The starting design is a 123-residue nanobody (VHH) directed at a DUF2283 domain-containing protein from the Terrabacteria group. All structures and binding effects described here come from computational prediction, not from laboratory measurement.

Target sequence: MRVTYDPEADAAYVYLTDRDLQPGRDTVPCSDPDGATGDVFADWKDGKLVGSEVLDAKRLLPNDLLAGAG

Starting design: EVQLVESGGGLVQPGGSLRLSCAASGFTISDYYMSWVRQAPGKGLEWIGTILYDGSTAYNPSLKSLVTISRDNSKNTLYLQMNSLRAEDTATYYCAAEEDGQPIFSIDGMDYWGQGTTVTVSS

Co-folded model of the target and the binder:
């Protein structure tokens, strides 16, 4: 599992596969525990969960995950 | 042939508002992830936000209280509404379309770009 982080956007991508992302994925909003959307998205390709877009990443991701991010 | 043409830039006073437009031709904007990106003078590109296929939006957290992205599919046009503008928002604003397999905030994944429209925030 690979995580990348863009400090300018405070956004991270969590890869659930070793392969690079493919065109034609479906990016689907996820609700947080309070029901809000707009910060976490699940990426699907060919019916498989391939990754997650995480905005506001310093607030939403564990620090040890971000410390290892590329 | 794909074209993106931004318009609506200009001079605005601090605290003001401005709506930018991006007219697309050669493709249907609802089939793409459409993004706004800006570049302040002497700085790098900064992702502002992206509108997804279903009309859901994602924003750079530092900007999300100041901006709203929308589109009008009947006009094939993307919009950026900016409010409470500050001098630091002075930049060239670009719209872009993503066909590539990169994260939505990744500028390297944006395949088609407009020429940009310049916004200057000054008293």

Residues are numbered sequentially along each chain, not by an antibody scheme. The binder sits across several target strands and their adjoining loops. In CDR1, Tyr33 hydrogen-bonds to target Arg25 and Thr27. In CDR2, Leu52 rests against target Thr27 and Phe41, and Ala58 meets the same phenylalanine.

In CDR3, the backbones of Gln102 and Ile104 hydrogen-bond to target Arg25 and Glu53, respectively. Pro103 lies against target Tyr13 and Leu21, and Phe105 covers target Asp6 and Ala11 through Tyr13. From the framework, Trp47 and Pro61 contact target Leu55, and Lys64 forms a salt bridge with target Asp39.

Each mutant is made from, and compared with, the best binder so far, called the reference.

## Mutant 1

Next to the reference, the mutant carrying Tyr53 to Phe, Asp100 to Ala and Pro103 to Val is predicted to bind worse. No reliable pose emerges. Pro103 has the most substantial original contacts, since the other two only graze target Arg25, making its loss a plausible but unproven cause.

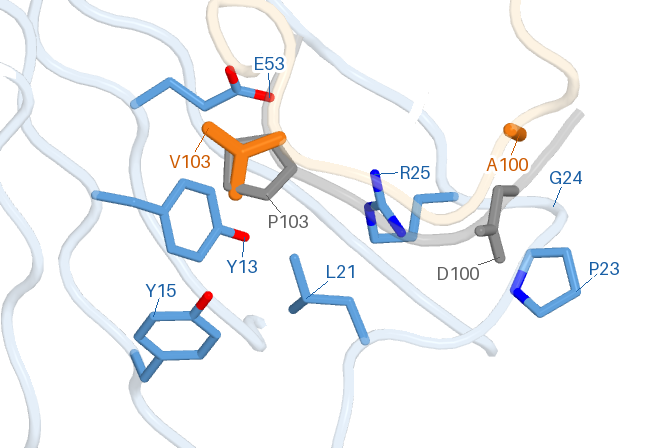
Pro103 to Val and Asp100 to Ala, with old side chains gray, new ones orange and target residues, including Tyr13, Leu21 and Arg25, blue. Dashes in these pictures mark polar contacts in a single prediction; the discussion ignores those that don't recur across predictions.

## Mutant 2

After Tyr53 to Leu, Tyr59 to Lys and Glu98 to Ile, predicted binding remains comparable, and the reference is kept. All three original residues lie at the fringe of the interface, which may explain the tolerance. Elsewhere, binder Tyr33 loses a hydrogen bond to target Thr27.

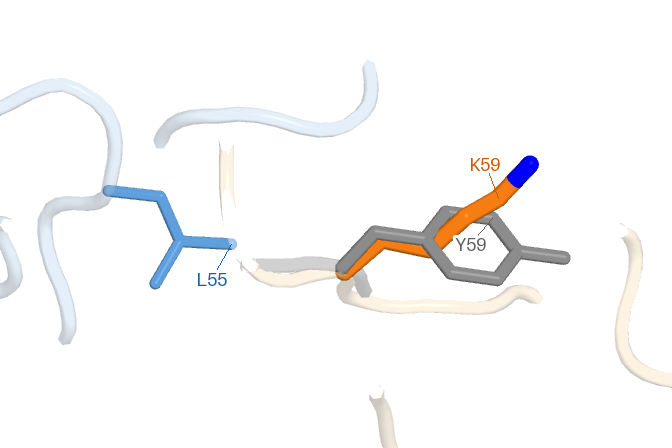
Tyr59 to Lys beside target Leu55.

## Mutant 3

The mutant with Tyr33 to Ile, Gly101 to Val and Ile104 to Leu shows far poorer predicted binding. It cannot be placed confidently on the target. The mutations remove a hydrogen-bonding hydroxyl, restrict a flexible CDR3 position and reshape the side chain against target Glu53, but their effects cannot be separated.

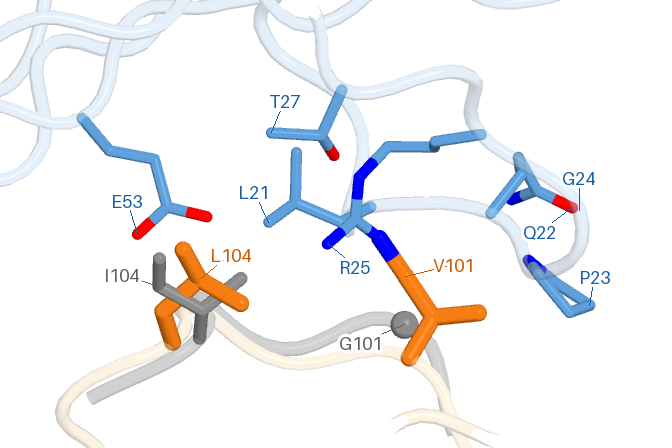
Gly101 to Val and Ile104 to Leu near target Pro23, Arg25, Thr27 and Glu53.

## Mutant 4

Against the target, Tyr33 to Thr with Tyr53 to Lys and Asp54 to Ser is modelled to perform on par with the reference, which stays. The short threonine loses the tyrosine's hydrogen bonds to target Arg25 and Thr27, while positions 53 and 54 remain peripheral. Those bonds appear dispensable in this combination.

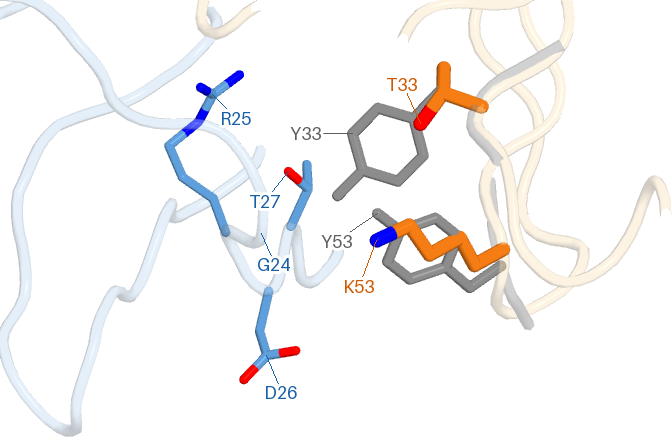
Tyr33 to Thr and Tyr53 to Lys alongside target Gly24 through Thr27.

## Mutant 5

The model indicates that Glu98 to Asp weakens the interface. Glutamate only brushes target Arg25, and aspartate, with the same charge but one methylene fewer, makes no consistent contact. So small a difference in contacts does not readily explain the result.

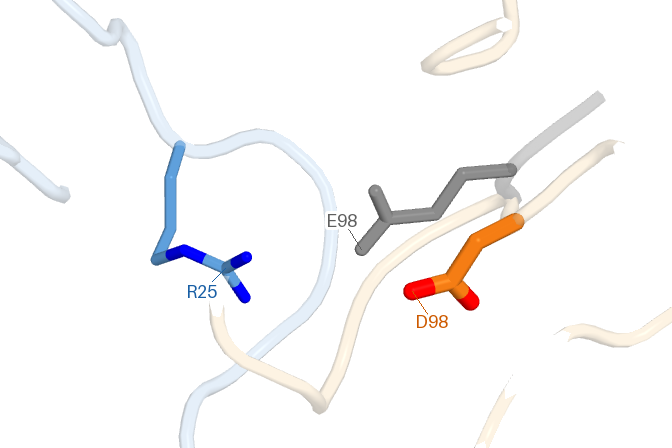
Glu98 to Asp near target Arg25.

## Mutant 6

The expected effect of Tyr33 to Arg, Glu99 to Asp and Asp100 to Arg is a weaker interaction. Arg33 hydrogen-bonds to target Thr27 and gains a salt bridge with target Glu53, but both new arginines lie near target Arg25. Repulsion between these positive charges may outweigh the new pairing.

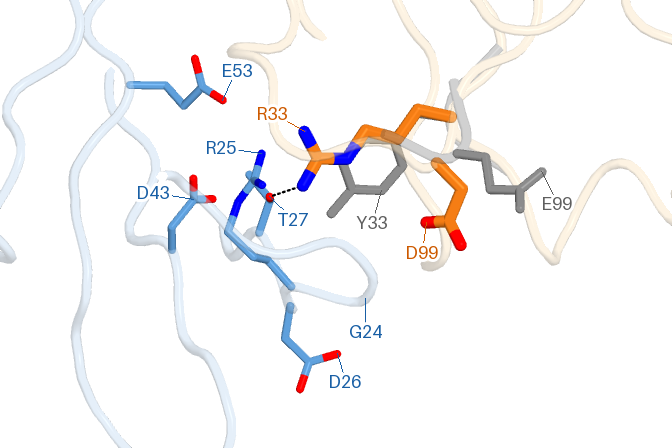
Tyr33 to Arg and Glu99 to Asp with target Arg25, Thr27 and Glu53.

## Mutant 7

The mutant with Gln102 to Trp and Phe105 to Ser is predicted to bind about as well as the reference, and is not adopted. Trp102 keeps the backbone hydrogen bond to target Arg25. Ser105 trades the phenyl ring's packing for hydrogen bonds to target Glu53. Elsewhere, binder Ile104 reaches target Phe41 while binder Tyr33 loses its bonds to the target backbone, so gains and losses may cancel.

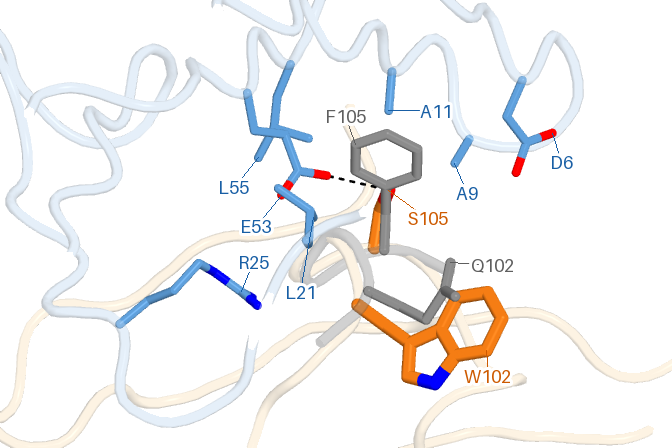
Phe105 to Ser and Gln102 to Trp with target Ala11, Arg25 and Glu53.

## Mutant 8

After Pro103 to Ile, computed binding deteriorates. Isoleucine still meets target Tyr13 and Leu21, so no lost contact accounts for the decline. Proline's ring constrains the backbone and may hold CDR3 in a shape suited to this surface, which would also fit the outcome with valine in mutant 1.

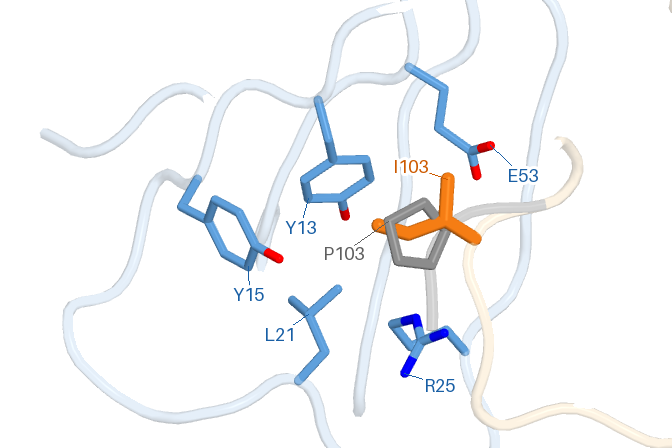
Pro103 to Ile among target Tyr13, Tyr15 and Leu21.

## Mutant 9

The mutant combining Leu52 to Ile, Ala58 to Thr and Pro103 to Lys shows much poorer modelled binding. Its position on the target is uncertain. Both CDR2 residues that originally touch target Phe41 become beta-branched, and a charged side chain replaces the proline at a nonpolar patch. Any of these could contribute.

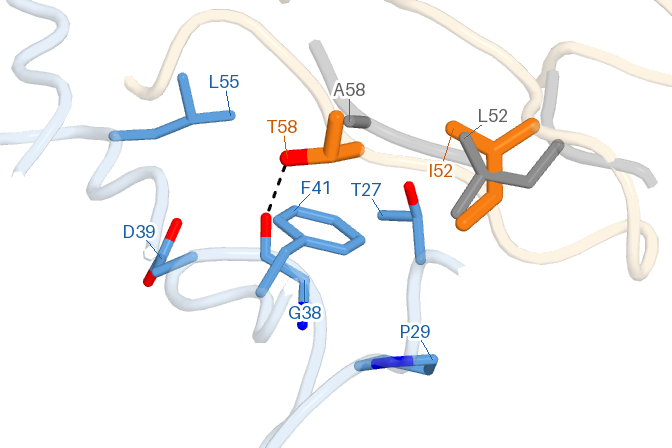
Ala58 to Thr and Leu52 to Ile around target Thr27, Phe41 and Leu55.

## Mutant 10

With Asp54 to Ser, Glu99 to Gly and Phe105 to Ser, the binder is predicted to outperform the reference and takes its place. Ser105 again exchanges aromatic packing for backbone and side-chain hydrogen bonds to target Glu53, whose carboxylate suits a hydroxyl donor. Ser54 makes no stable contact, and position 99 still only skims target Pro23. Each serine has appeared in a neutral mutant, so the gain may depend on Gly99 or on the combination.

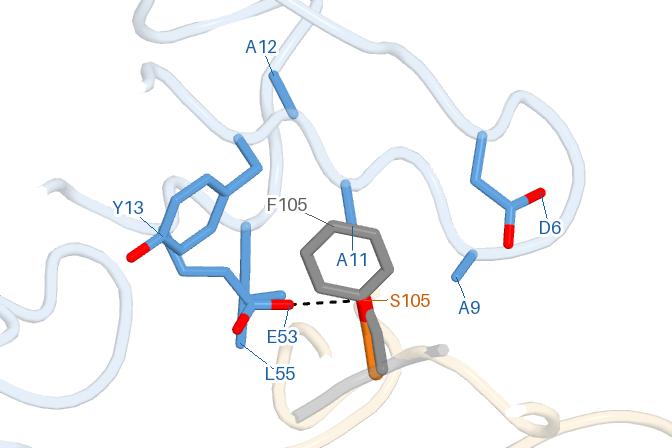
Phe105 to Ser with target Asp6, Ala11, Tyr13 and Glu53.

## Mutant 11

According to the model, Tyr53 to Thr strengthens the interface, and this mutant becomes the reference. Tyrosine makes only glancing contact with target Arg25, and threonine has no persistent partner on the target. The gain belongs to this single mutation, although the contacts do not explain it.

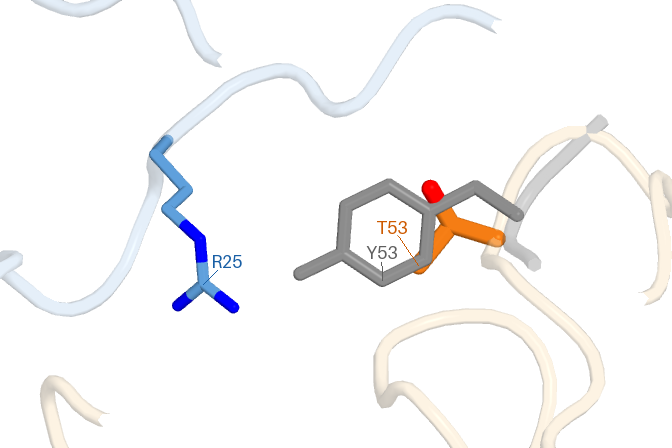
Tyr53 to Thr near target Arg25.

## Mutant 12

The computed effect of Tyr33 to Ser, Leu52 to Gln and Gly99 to Trp is a greatly weakened interaction. Ser33 loses hold of the target, and Trp99 stays marginal. Gln52 hydrogen-bonds to target Thr27 but leaves target Phe41, probably a poor exchange for nonpolar packing. Two other contacts present in the reference disappear: binder Ser56 against target Pro29, and a salt bridge from binder Glu98 to target Arg25.

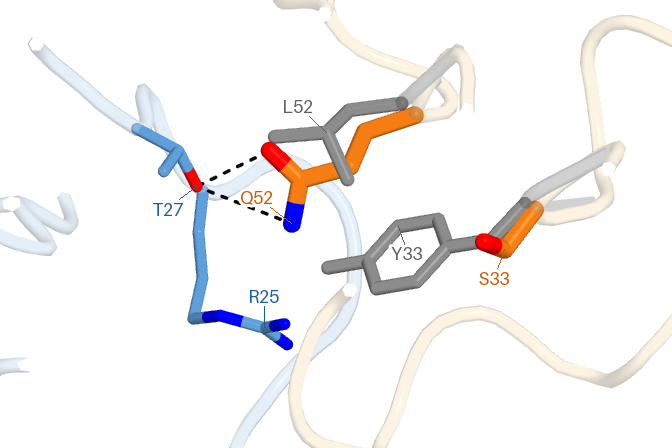
Leu52 to Gln and Tyr33 to Ser near target Arg25 and Thr27, with the old binder laid onto the new pose.

## Mutant 13

Relative to the reference, the mutant with Leu52 to Pro, Ser56 to Thr and Gln102 to Ser is expected to bind far worse. Thr56 and Ser102 preserve their predecessors' contacts, whereas Pro52 loses target Phe41. This again suggests a need for leucine, though the binder's Glu98 salt bridge and the contact of its Pro61 with target Leu55 also vanish.

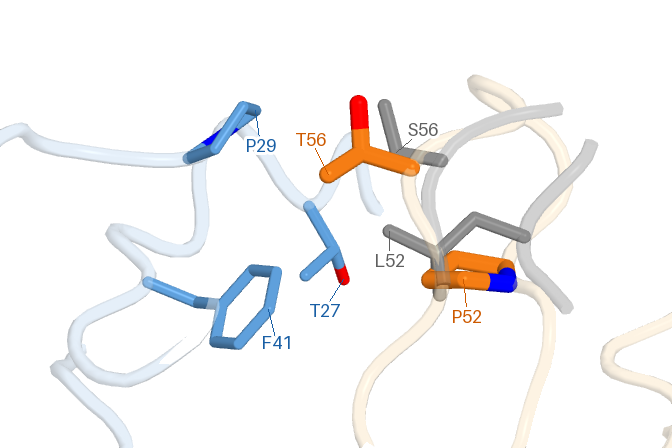
Ser56 to Thr and Leu52 to Pro with target Thr27, Pro29 and Phe41.

## Mutant 14

After Ala58 to Tyr, Glu98 to Trp and Ser105 to Arg, predicted binding deteriorates sharply. No dependable complex is obtained. All three side chains grow, so crowding near target Phe41, Arg25 and Glu53, their respective former partners, is a possible cause.

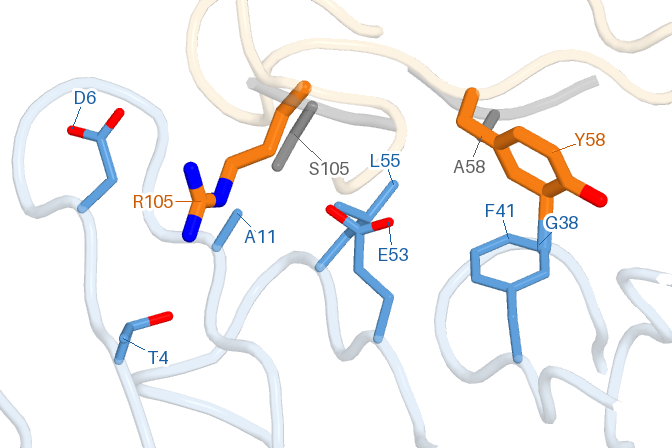
Ser105 to Arg and Ala58 to Tyr with target Phe41, Glu53 and Leu55.

## Mutant 15

The mutant with Tyr33 to Ala and Gln102 to Glu shows poorer computed binding. Glu102 retains the backbone bond to target Arg25, but Ala33 makes none of the tyrosine's contacts, and binder Glu98 loses its salt bridge. Bulk at position 33 may help in this reference, although mutant 4 tolerates threonine.

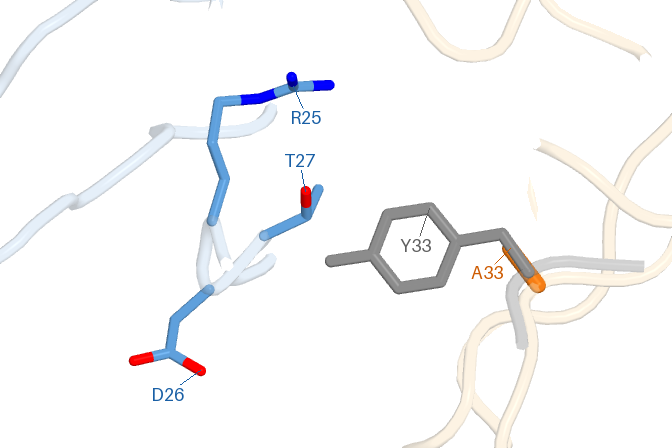
Tyr33 to Ala beside target Arg25, Asp26 and Thr27.

## Mutant 16

With Tyr33 to Val, Tyr59 to Glu and Gly101 to Lys, the binder is modelled to perform worse than the reference. Val33 no longer engages the target, and the binder's Glu98 salt bridge is again absent. Glu59 stays peripheral, while Lys101 brings a possibly unfavorable positive charge near target Arg25.

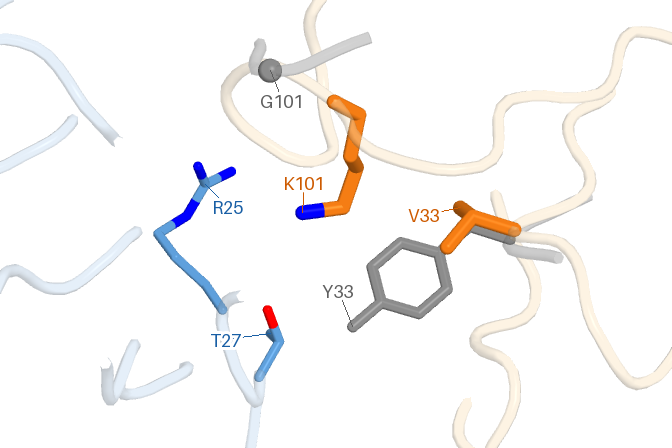
Gly101 to Lys and Tyr33 to Val near target Arg25 and Thr27, with the old binder superimposed on the new pose.

## Mutant 17

The model finds that Tyr33 to Trp with Glu98 to Gly strengthens the interface, and both are carried into a new reference. Trp33 only lightly touches target Arg25 and Thr27, and Gly98 gives up the salt bridge, yet the backbone of binder Asp100 gains a hydrogen bond to target Arg25. A larger ring paired with a flexible glycine may let CDR3 settle differently, but neither mutation is tested alone.

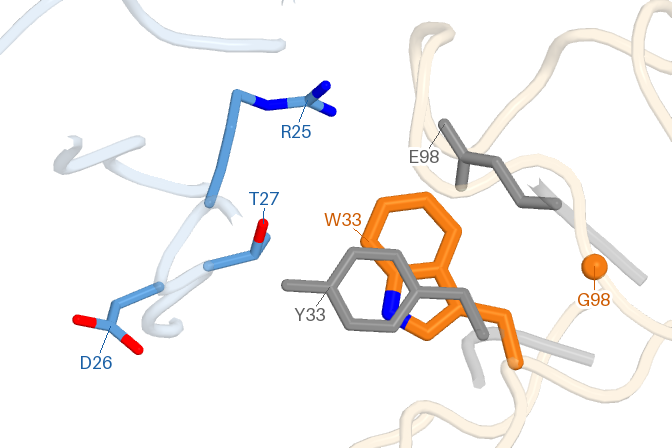
Tyr33 to Trp and Glu98 to Gly beside target Arg25, Asp26 and Thr27.

## Mutant 18

The predicted consequence of Gly101 to Val and Ile104 to Phe is a weaker interaction. Val101 now presses against target Pro23, and Phe104 adds target Leu55 to the isoleucine's partners, target Thr27, Phe41 and Glu53. The added contacts do not explain the decline, which may reflect strain from fitting larger residues into the loop.

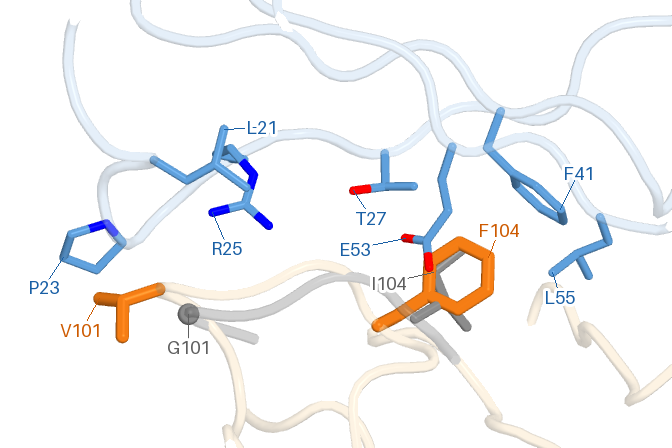
Ile104 to Phe and Gly101 to Val with target Pro23, Phe41, Glu53 and Leu55.

## Mutant 19

Next to the reference, the Leu52 to Lys mutant is predicted to bind far worse. Like glutamine, lysine hydrogen-bonds to target Thr27 but abandons target Phe41. Binder Ser56, Asp100 and Ile104 also lose contact with target Pro29, Gly24 and Thr27, respectively. This mutation isolates position 52 and suggests that leucine's nonpolar fit supports the surrounding interface.

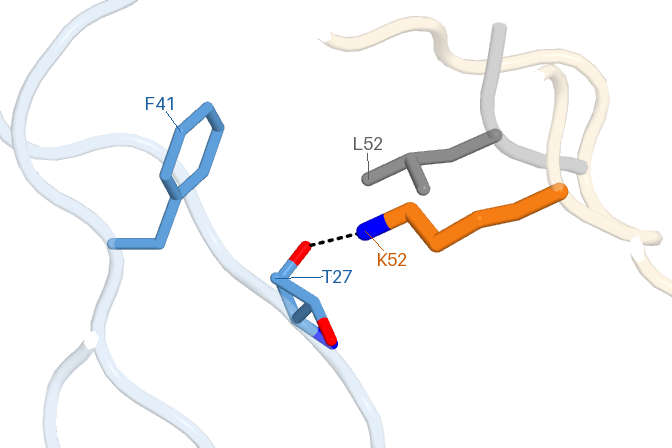
Leu52 to Lys with target Thr27 and Phe41.

## Final design and target preferences

The best design is mutant 17, predicted to bind far better than the start, with a confidently modelled interface. It carries Tyr33 to Trp, Tyr53 to Thr, Asp54 to Ser, Glu98 to Gly, Glu99 to Gly and Phe105 to Ser.

Final design: EVQLVESGGGLVQPGGSLRLSCAASGFTISDYWMSWVRQAPGKGLEWIGTILTSGSTAYNPSLKSLVTISRDNSKNTLYLQMNSLRAEDTATYYCAAGGDGQPISSIDGMDYWGQGTTVTVSS

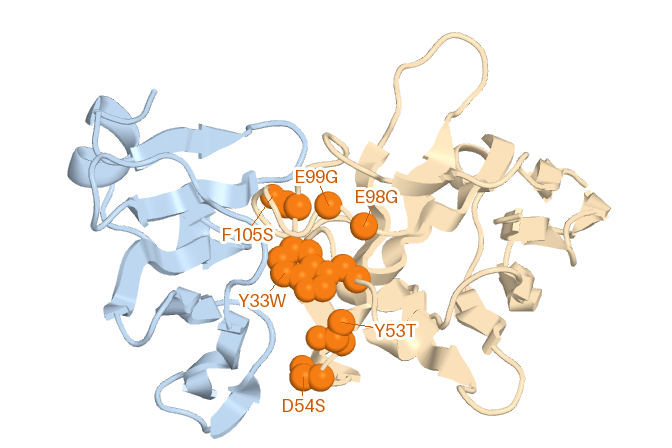
The final complex, with the target pale blue, the binder pale orange and side chains that differ from the start as orange spheres.

The predictions favor a closely fitted nonpolar core, with Leu52 and Ile104 on target Thr27 and Phe41, a small Ala58 alongside, and Pro103 on target Tyr13 and Leu21. Evidence is strongest for Leu52 and Pro103, where every mutant fares worse, including a single mutation at each. Framework Trp47, Pro61 and Lys64 keep their contacts but are never varied.

Around this core, the favored binder hydrogen-bonds to target Arg25 and Glu53 largely through its CDR3 backbone, joined by the Ser105 hydroxyl. It has small polar residues at 53 and 54, glycines at 98 and 99, and tryptophan at 33, though only Thr53 is shown to help by itself. The predictions argue against replacing Leu52 or Pro103 and, more tentatively, against arginines near target Arg25 or added bulk at binder positions 58, 101 and 104, even where new contacts result.